Biochemist: Which surface does this 63-residue minibinder cover on its target, an N-acyltransferase superfamily protein from unclassified Melnykvirinae?

The target sequence is MILGPYLREPRSPVVLGESGVAALADATYDPRVHMGILTPEEYAERAYRLVSGIDRCEVYLTDPGANIIGAVVMTRIDDIHYGEVAAPVTLMLIPRVRNDRDTLRRVREMIELAVKALGCRYYYTVKHTAPGVQMHRLREVQHG

The starting binder is MSEAEQERAFAELARRLAEDPDAGFLTMRSRVGDKTYLNKLFSLLNERTGKVEFVLIVRELPQ

Computed backbone of the complex, before any changes:
Amino acid sequence: MILGPYLREPRSPVVLGESGVAALADATYDPRVHMGILTPEEYAERAYRLVSGIDRCEVYLTDPGANIIGAVVMTRIDDIHYGEVAAPVTLMLIPRVRNDRDTLRRVREMIELAVKALGCRYYYTVKHTAPGVQMHRLREVQHG
Amino acid sequence: MSEAEQERAFAELARRLAEDPDAGFLTMRSRVGDKTYLNKLFSLLNERTGKVEFVLIVRELPQ
Repeated sequence: MILGPYLREPRSPVVLGESGVAALADATYDPRVHMGILTPEEYAERAYRLVSGIDRCEVYLTDPGANIIGAVVMTRIDDIHYGEVAAPVTLMLIPRVRNDRDTLRRVREMIELAVKALGCRYYYTVKHTAPGVQMHRLREVQHG
Repeated sequence: MSEAEQERAFAELARRLAEDPDAGFLTMRSRVGDKTYLNKLFSLLNERTGKVEFVLIVRELPQ
């Protein structure tokens, strides 16, 4: 089940709250992405502080048992090459669903839902292709 | 909904879950002024640690 979109202003609380963000950040911590630069605790603190400090759209994913299994947070940036673009702040998925095709399709839906809520036509997707390597791809919203 | 009102909704749903530990997903409606909210209590299982957190998500209902 997709929950949202939730448009939030700077200093507006994250929908999950501080403890919920900490729990999700810890549950989704990936040593390969973080490269040992941040501990799970440092990541969780940083996730709450940075997300709550910006204009953003939050979207959450639950499984059939009503467990939170993922989140997408998008922001609007003023890109020097493309103008107003929605960019990911974070994409969090618990390990058991990361390679699930239906989950990845829902993540696409969550992203586009957030992009539309932000009033953007274009957005970035980010993929961690190798340690320290991120692939950014510009995309256009398909239905709007 | 204010933070204080969200805390009250969370406390009520947490109490109902404690009275029925097998309930899992719980919902309730709350009214604040002329607005009605749907409050949903979700769980978040950290499979690495075995810890479960409970999270309140609030949606304003149309009038």

Structural biologist: The modelled site spans strands, helices and loops, mixing hydrophobic side chains with polar and charged ones. All structures and binding effects here are computed, not measured.

Biochemist: What does I57R, in the binder's third strand, do?

Structural biologist: It is expected to hurt. A hydrophobic side chain becomes long and charged, but neither this design nor the start docks reliably, so contacts cannot explain the result.

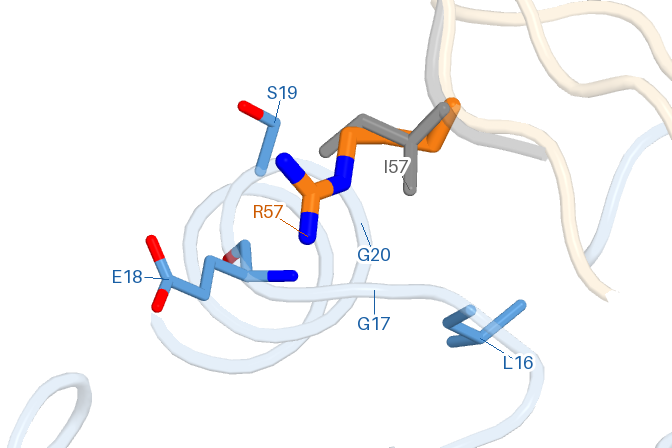
I57R near target Leu16, Glu18 and Ser19, with the old binder overlaid on the new pose, the old side chain gray, the new orange and target residues blue. Dashes in these pictures mark polar contacts in a single prediction; the text counts only contacts that most of the models share.

Biochemist: And F42A, in the second strand?

Structural biologist: Predicted binding is weaker. Removing the ring may cost hydrophobic surface, though the binder's placement remains uncertain.

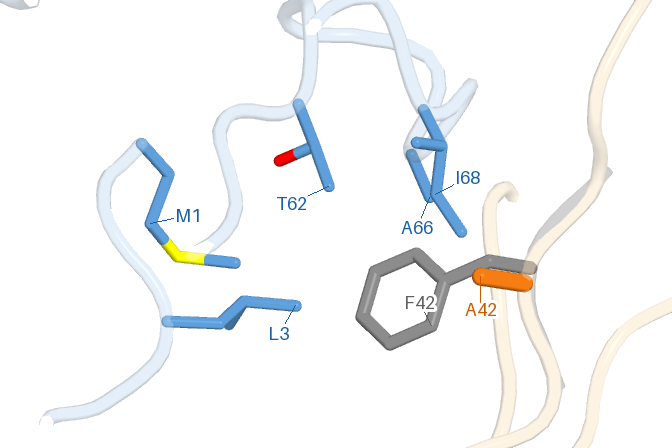
F42A beside target Leu3, Thr62, Ala66 and Ile68.

Biochemist: What about N46V in that strand, with R48H in the following loop?

Structural biologist: The pair underperforms in silico. An amide and a positive charge go, but without a trustworthy pose I cannot say which matters. The start remains the baseline.

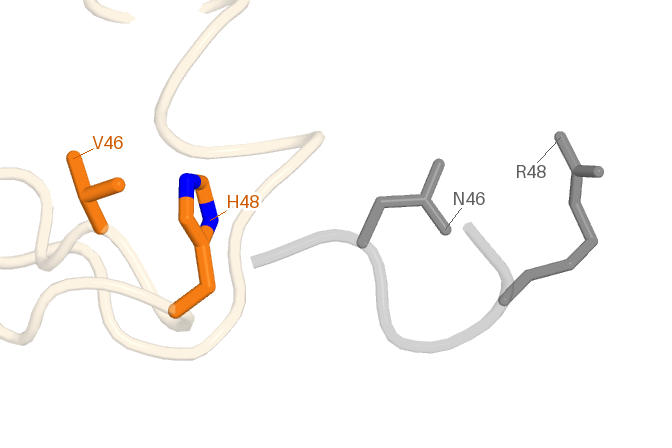
N46V and R48H, with the old binder overlaid on the new pose and no target residue near enough to draw.

Biochemist: How does L44I, in the second strand, fare?

Structural biologist: Predicted binding is far stronger, and this becomes the baseline. The binder now has a defined pose, with its Ile44 against target Gly20, Ala23, Leu24 and Ile68. Isoleucine branches next to the backbone, which generally suits strands and may fit this hydrophobic patch better than leucine does.

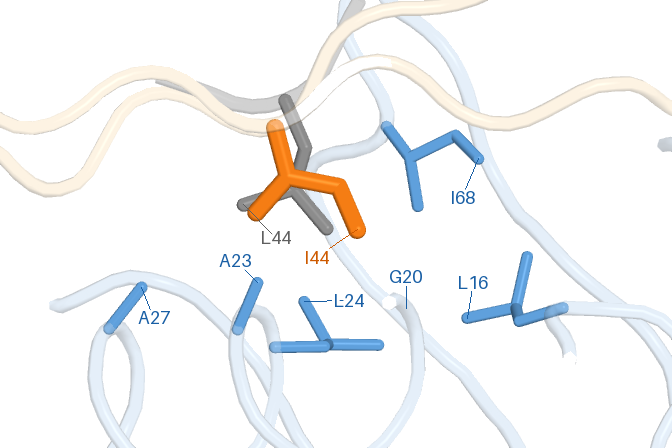
L44I among target Gly20, Ala23, Leu24 and Ile68.

Biochemist: And next door, L45R?

Structural biologist: That is predicted to be very harmful. Binder Leu45 only grazes target Ala27, yet with arginine the pose becomes unreliable. So slight a contact does not explain the loss.

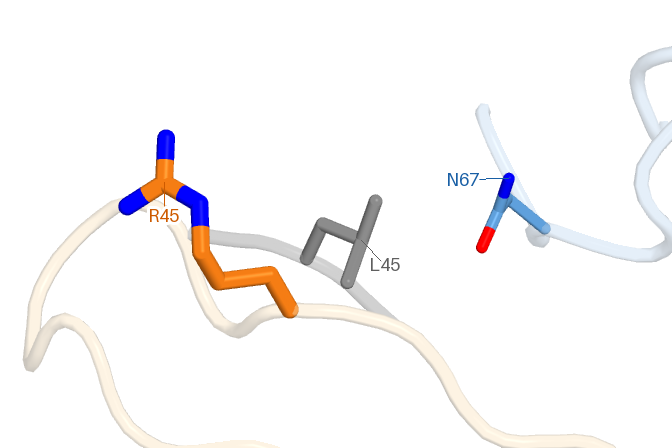
L45R near target Asn67, with the variant overlaid on the earlier pose.

Biochemist: What happens with N46G?

Structural biologist: It is predicted to be deleterious. Binder Asn46 hydrogen-bonds to target Asp26 and rests against Ala27, whereas glycine hardly reaches either. A new salt bridge from binder Arg48 to target Glu41 apparently fails to compensate.

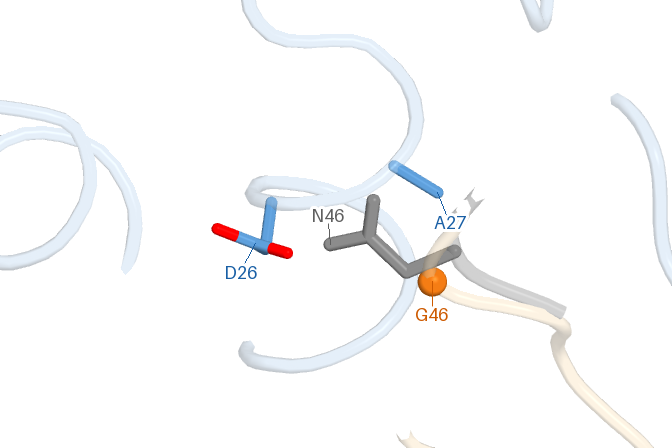
N46G beside target Asp26 and Ala27.

Biochemist: How about L45F with the loop change E47V?

Structural biologist: Together they are expected to hurt badly. The baseline has a salt bridge from binder Glu47 to target Arg96, which valine cannot form, and this design has no dependable placement. The bulkier ring at binder position 45 could also contribute.

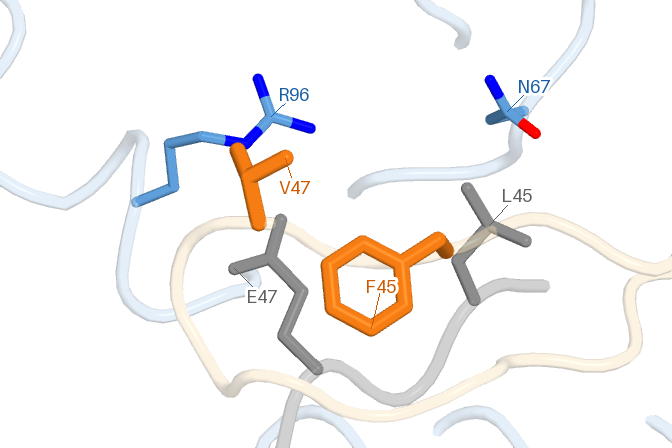
E47V and L45F near target Asn67 and Arg96, with the variant overlaid on the earlier pose.

Biochemist: And R48D with I57M?

Structural biologist: Predicted binding is much weaker, and the docking is uncertain. In the baseline, binder Arg48 forms a salt bridge with target Asp26, and binder Ile57 lies against target Val15. Aspartate might repel Asp26 and flexible methionine might fit less snugly, but their effects cannot be separated.

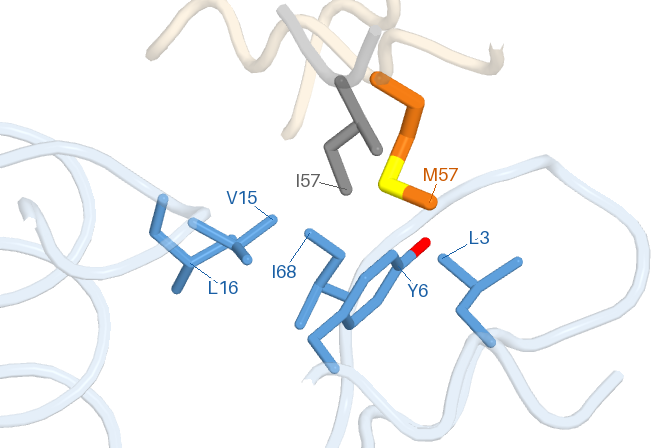
I57M near target Tyr6, Val15 and Leu16, with the variant overlaid on the earlier pose.

Biochemist: What does S43N, in the second strand, do?

Structural biologist: It is predicted to be neutral, so serine stays. Either residue pairs its backbone with those of target Ala66 and Ile68 and hydrogen-bonds to Asn67. Asparagine adds some packing against Asn67, but the backbone pairing probably matters more.

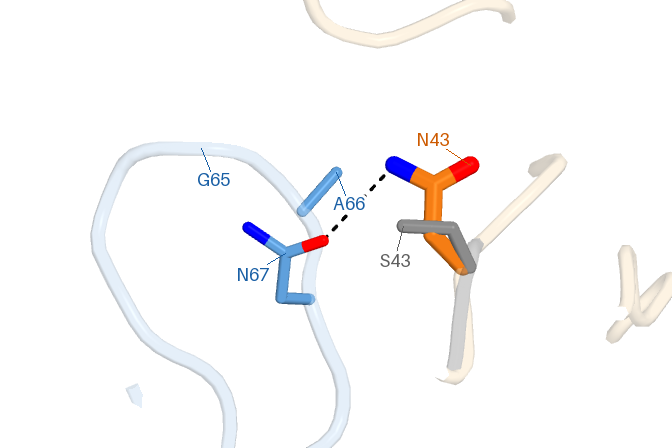
S43N alongside target Gly65, Ala66 and Asn67.

Biochemist: What about F42V with E53T and R59E in the third strand?

Structural biologist: This design outperforms the baseline in silico, and all three changes carry forward. Binder Val42 keeps the contact with target Ile68 but gives up phenylalanine's contacts with Leu3, Thr62 and Ala66. Binder Thr53 stays against target Ala23 while losing glutamate's hydrogen bond and packing with Ser19. Binder Glu59 hydrogen-bonds to and leans on target Tyr6, where arginine has no lasting contact.

Elsewhere, binder Phe25 gains packing with target Leu3, and binder Glu47 with target Arg96. The Tyr6 contact and the strand preference of valine and threonine are plausible contributors, but no change is isolated.

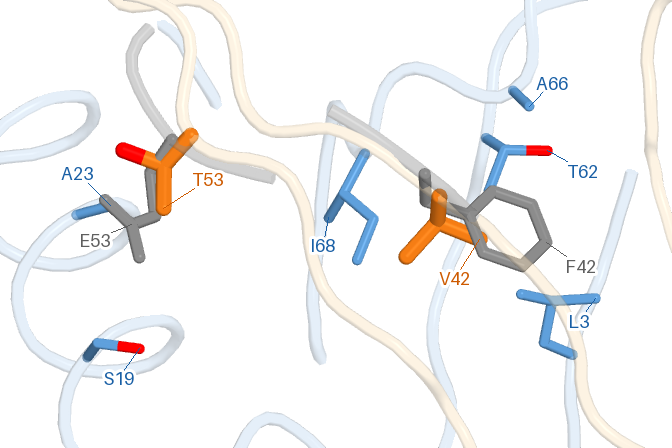
F42V and E53T with target Leu3, Ser19, Ala23 and Ile68.

Biochemist: How does S43T compare with that baseline?

Structural biologist: It is predicted to be harmless, with no gain, and is not kept. Threonine preserves serine's hydrogen bonds to target Ala66, Asn67 and Ile68. An added backbone hydrogen bond from binder Leu45 to target Asn67 makes no evident difference.

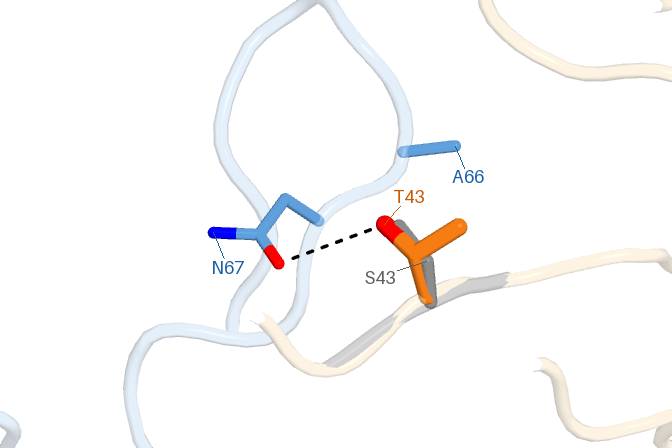
S43T beside target Ala66 and Asn67.

Biochemist: And two tryptophans, L45W and E59W?

Structural biologist: They underperform in silico. Binder Trp45 packs and hydrogen-bonds with target Asn67, which leucine only brushes. Binder Trp59 lies against target Tyr6 and Arg8 but lacks glutamate's hydrogen bond to Tyr6. That loss, or the added bulk, may outweigh the new contacts.

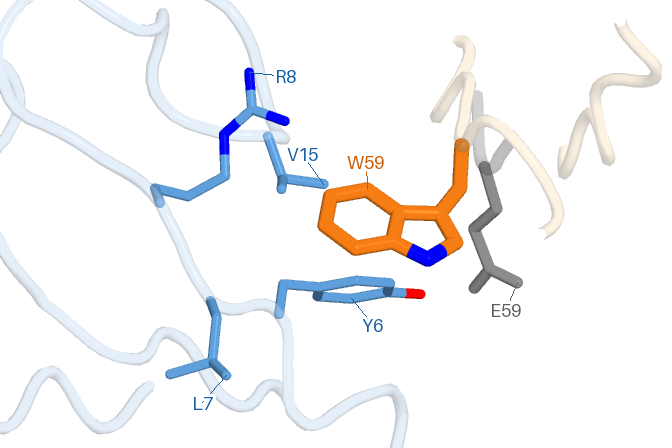
E59W near target Tyr6, Arg8 and Val15.

Biochemist: What comes of L41I in the second strand, with S43N and E59K?

Structural biologist: The combination is predicted to be strongly deleterious. Binder Ile41 loses leucine's faint contact with target Ala66, while binder Asn43 keeps the backbone pairing and adds contacts, including a hydrogen bond to target Gly65. Binder Lys59 loses the hold on target Tyr6. Since S43N alone looks neutral in an earlier baseline, I suspect the charge reversal, though L41I could share the blame.

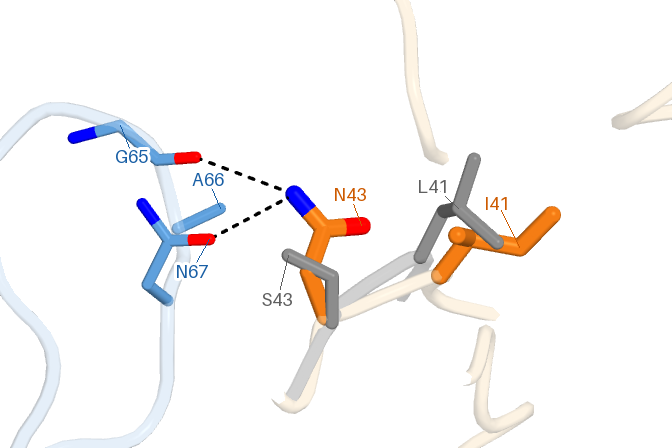
S43N and L41I alongside target Gly65, Ala66 and Asn67.

Biochemist: And S43T with R48K?

Structural biologist: Predicted binding is about the same, so the baseline stands. Threonine behaves as before, while binder Lys48 lacks arginine's salt bridge to target Asp26. That bridge seems dispensable, at least when the positive charge remains.

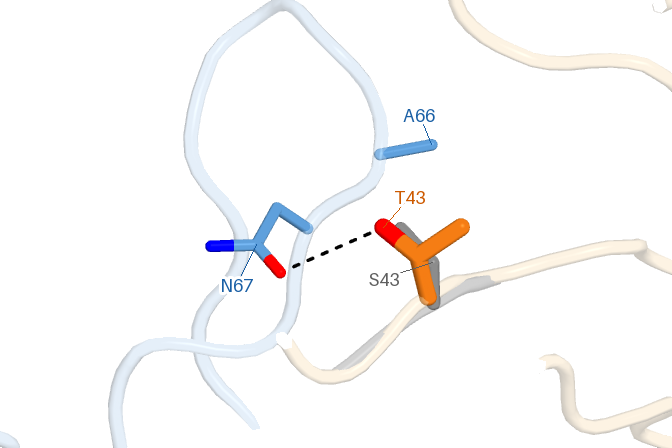
S43T next to target Ala66 and Asn67.

Biochemist: How do V42E, I44T and R48Y fare together?

Structural biologist: They are expected to hurt severely, and no convincing pose remains. Binder Val42 and Ile44 both cover target Ile68 in the baseline, so charged or polar replacements probably disrupt hydrophobic packing. Tyrosine also cannot form the salt bridge to target Asp26, which leaves each change's share unclear.

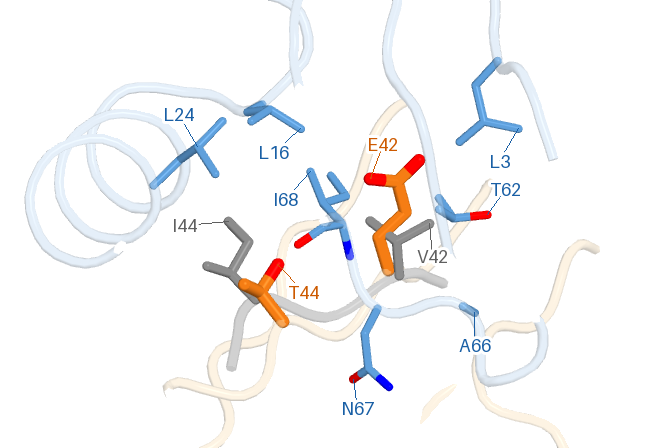
I44T and V42E near target Leu3, Leu24 and Ile68, with the variant overlaid on the earlier pose.

Biochemist: What about L17K in the first helix, with F25I in a loop?

Structural biologist: The pair is predicted to be beneficial and is kept. Binder Lys17 hydrogen-bonds to the backbone of target Gly65, whereas leucine has no persistent contact. Binder Ile25 retains phenylalanine's packing with target Leu3 and Ala66 but loses Met1 and Thr62. Binder Ser43 also gains a hydrogen bond to the backbone of target Ala66. Better polar contact with this target loop may explain the gain, though neither change can be credited alone.

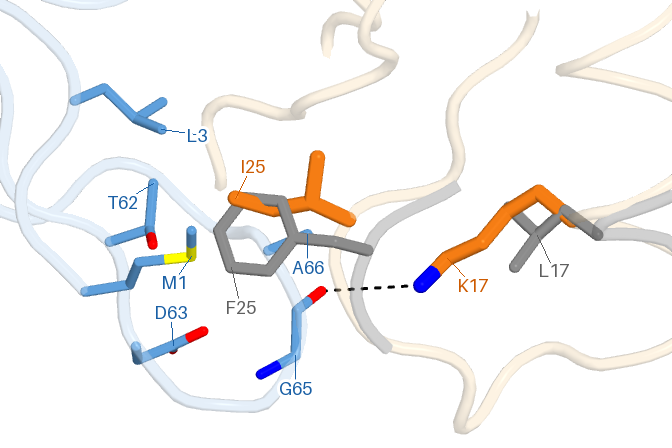
F25I and L17K with target Met1, Leu3, Thr62, Gly65 and Ala66.

Biochemist: Which design is best overall?

Structural biologist: That one, carrying L17K, F25I, F42V, L44I, E53T and R59E. Its predicted binding is far stronger than the start's, and its interface is confidently modelled.

Its sequence is MSEAEQERAFAELARRKAEDPDAGILTMRSRVGDKTYLNKLVSILNERTGKVTFVLIVEELPQ

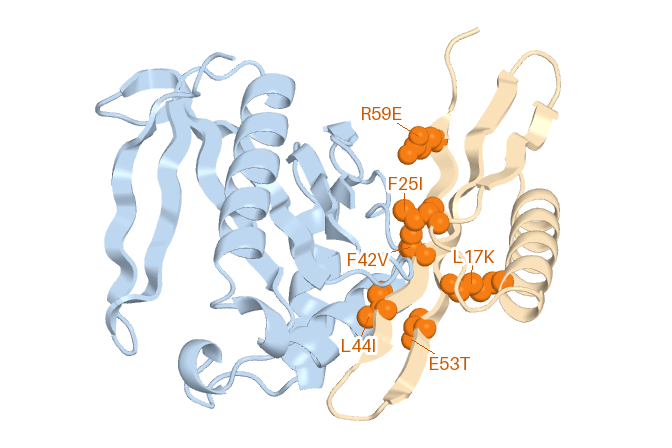
The whole final complex, with the target pale blue, the binder pale orange and side chains that differ from the start as orange spheres.

Biochemist: So what does this target want from a binder?

Structural biologist: The predictions favor a strand that pairs its backbone with target Ala66 and Ile68 through binder position 43, where serine, threonine and asparagine all serve. The clearest preference is isoleucine at binder position 44, against target Gly20, Ala23, Leu24 and Ile68. Branched side chains extend the packing in the best design: binder Ile25, Val42, Thr53, Val55 and Ile57 meet target Leu3, Ile68, Ala23, Leu16 and Val15, respectively.

Around them, the favored polar pairings are binder Asn46 with target Asp26, binder Glu47 with target Arg96, binder Glu59 with target Tyr6, and binder Lys17 with the backbone of target Gly65. Of those, only Asn46 is supported by a single change. Binder position 48 accepts arginine or lysine.

On the binder, the predictions argue against arginine at 45 or 57, alanine at 42 and glycine at 46. Less certainly, because the changes come in groups, they disfavor polar residues at 42 and 44, aromatics at 45, and losing the acids at 47 and 59 or the positive charge at 48.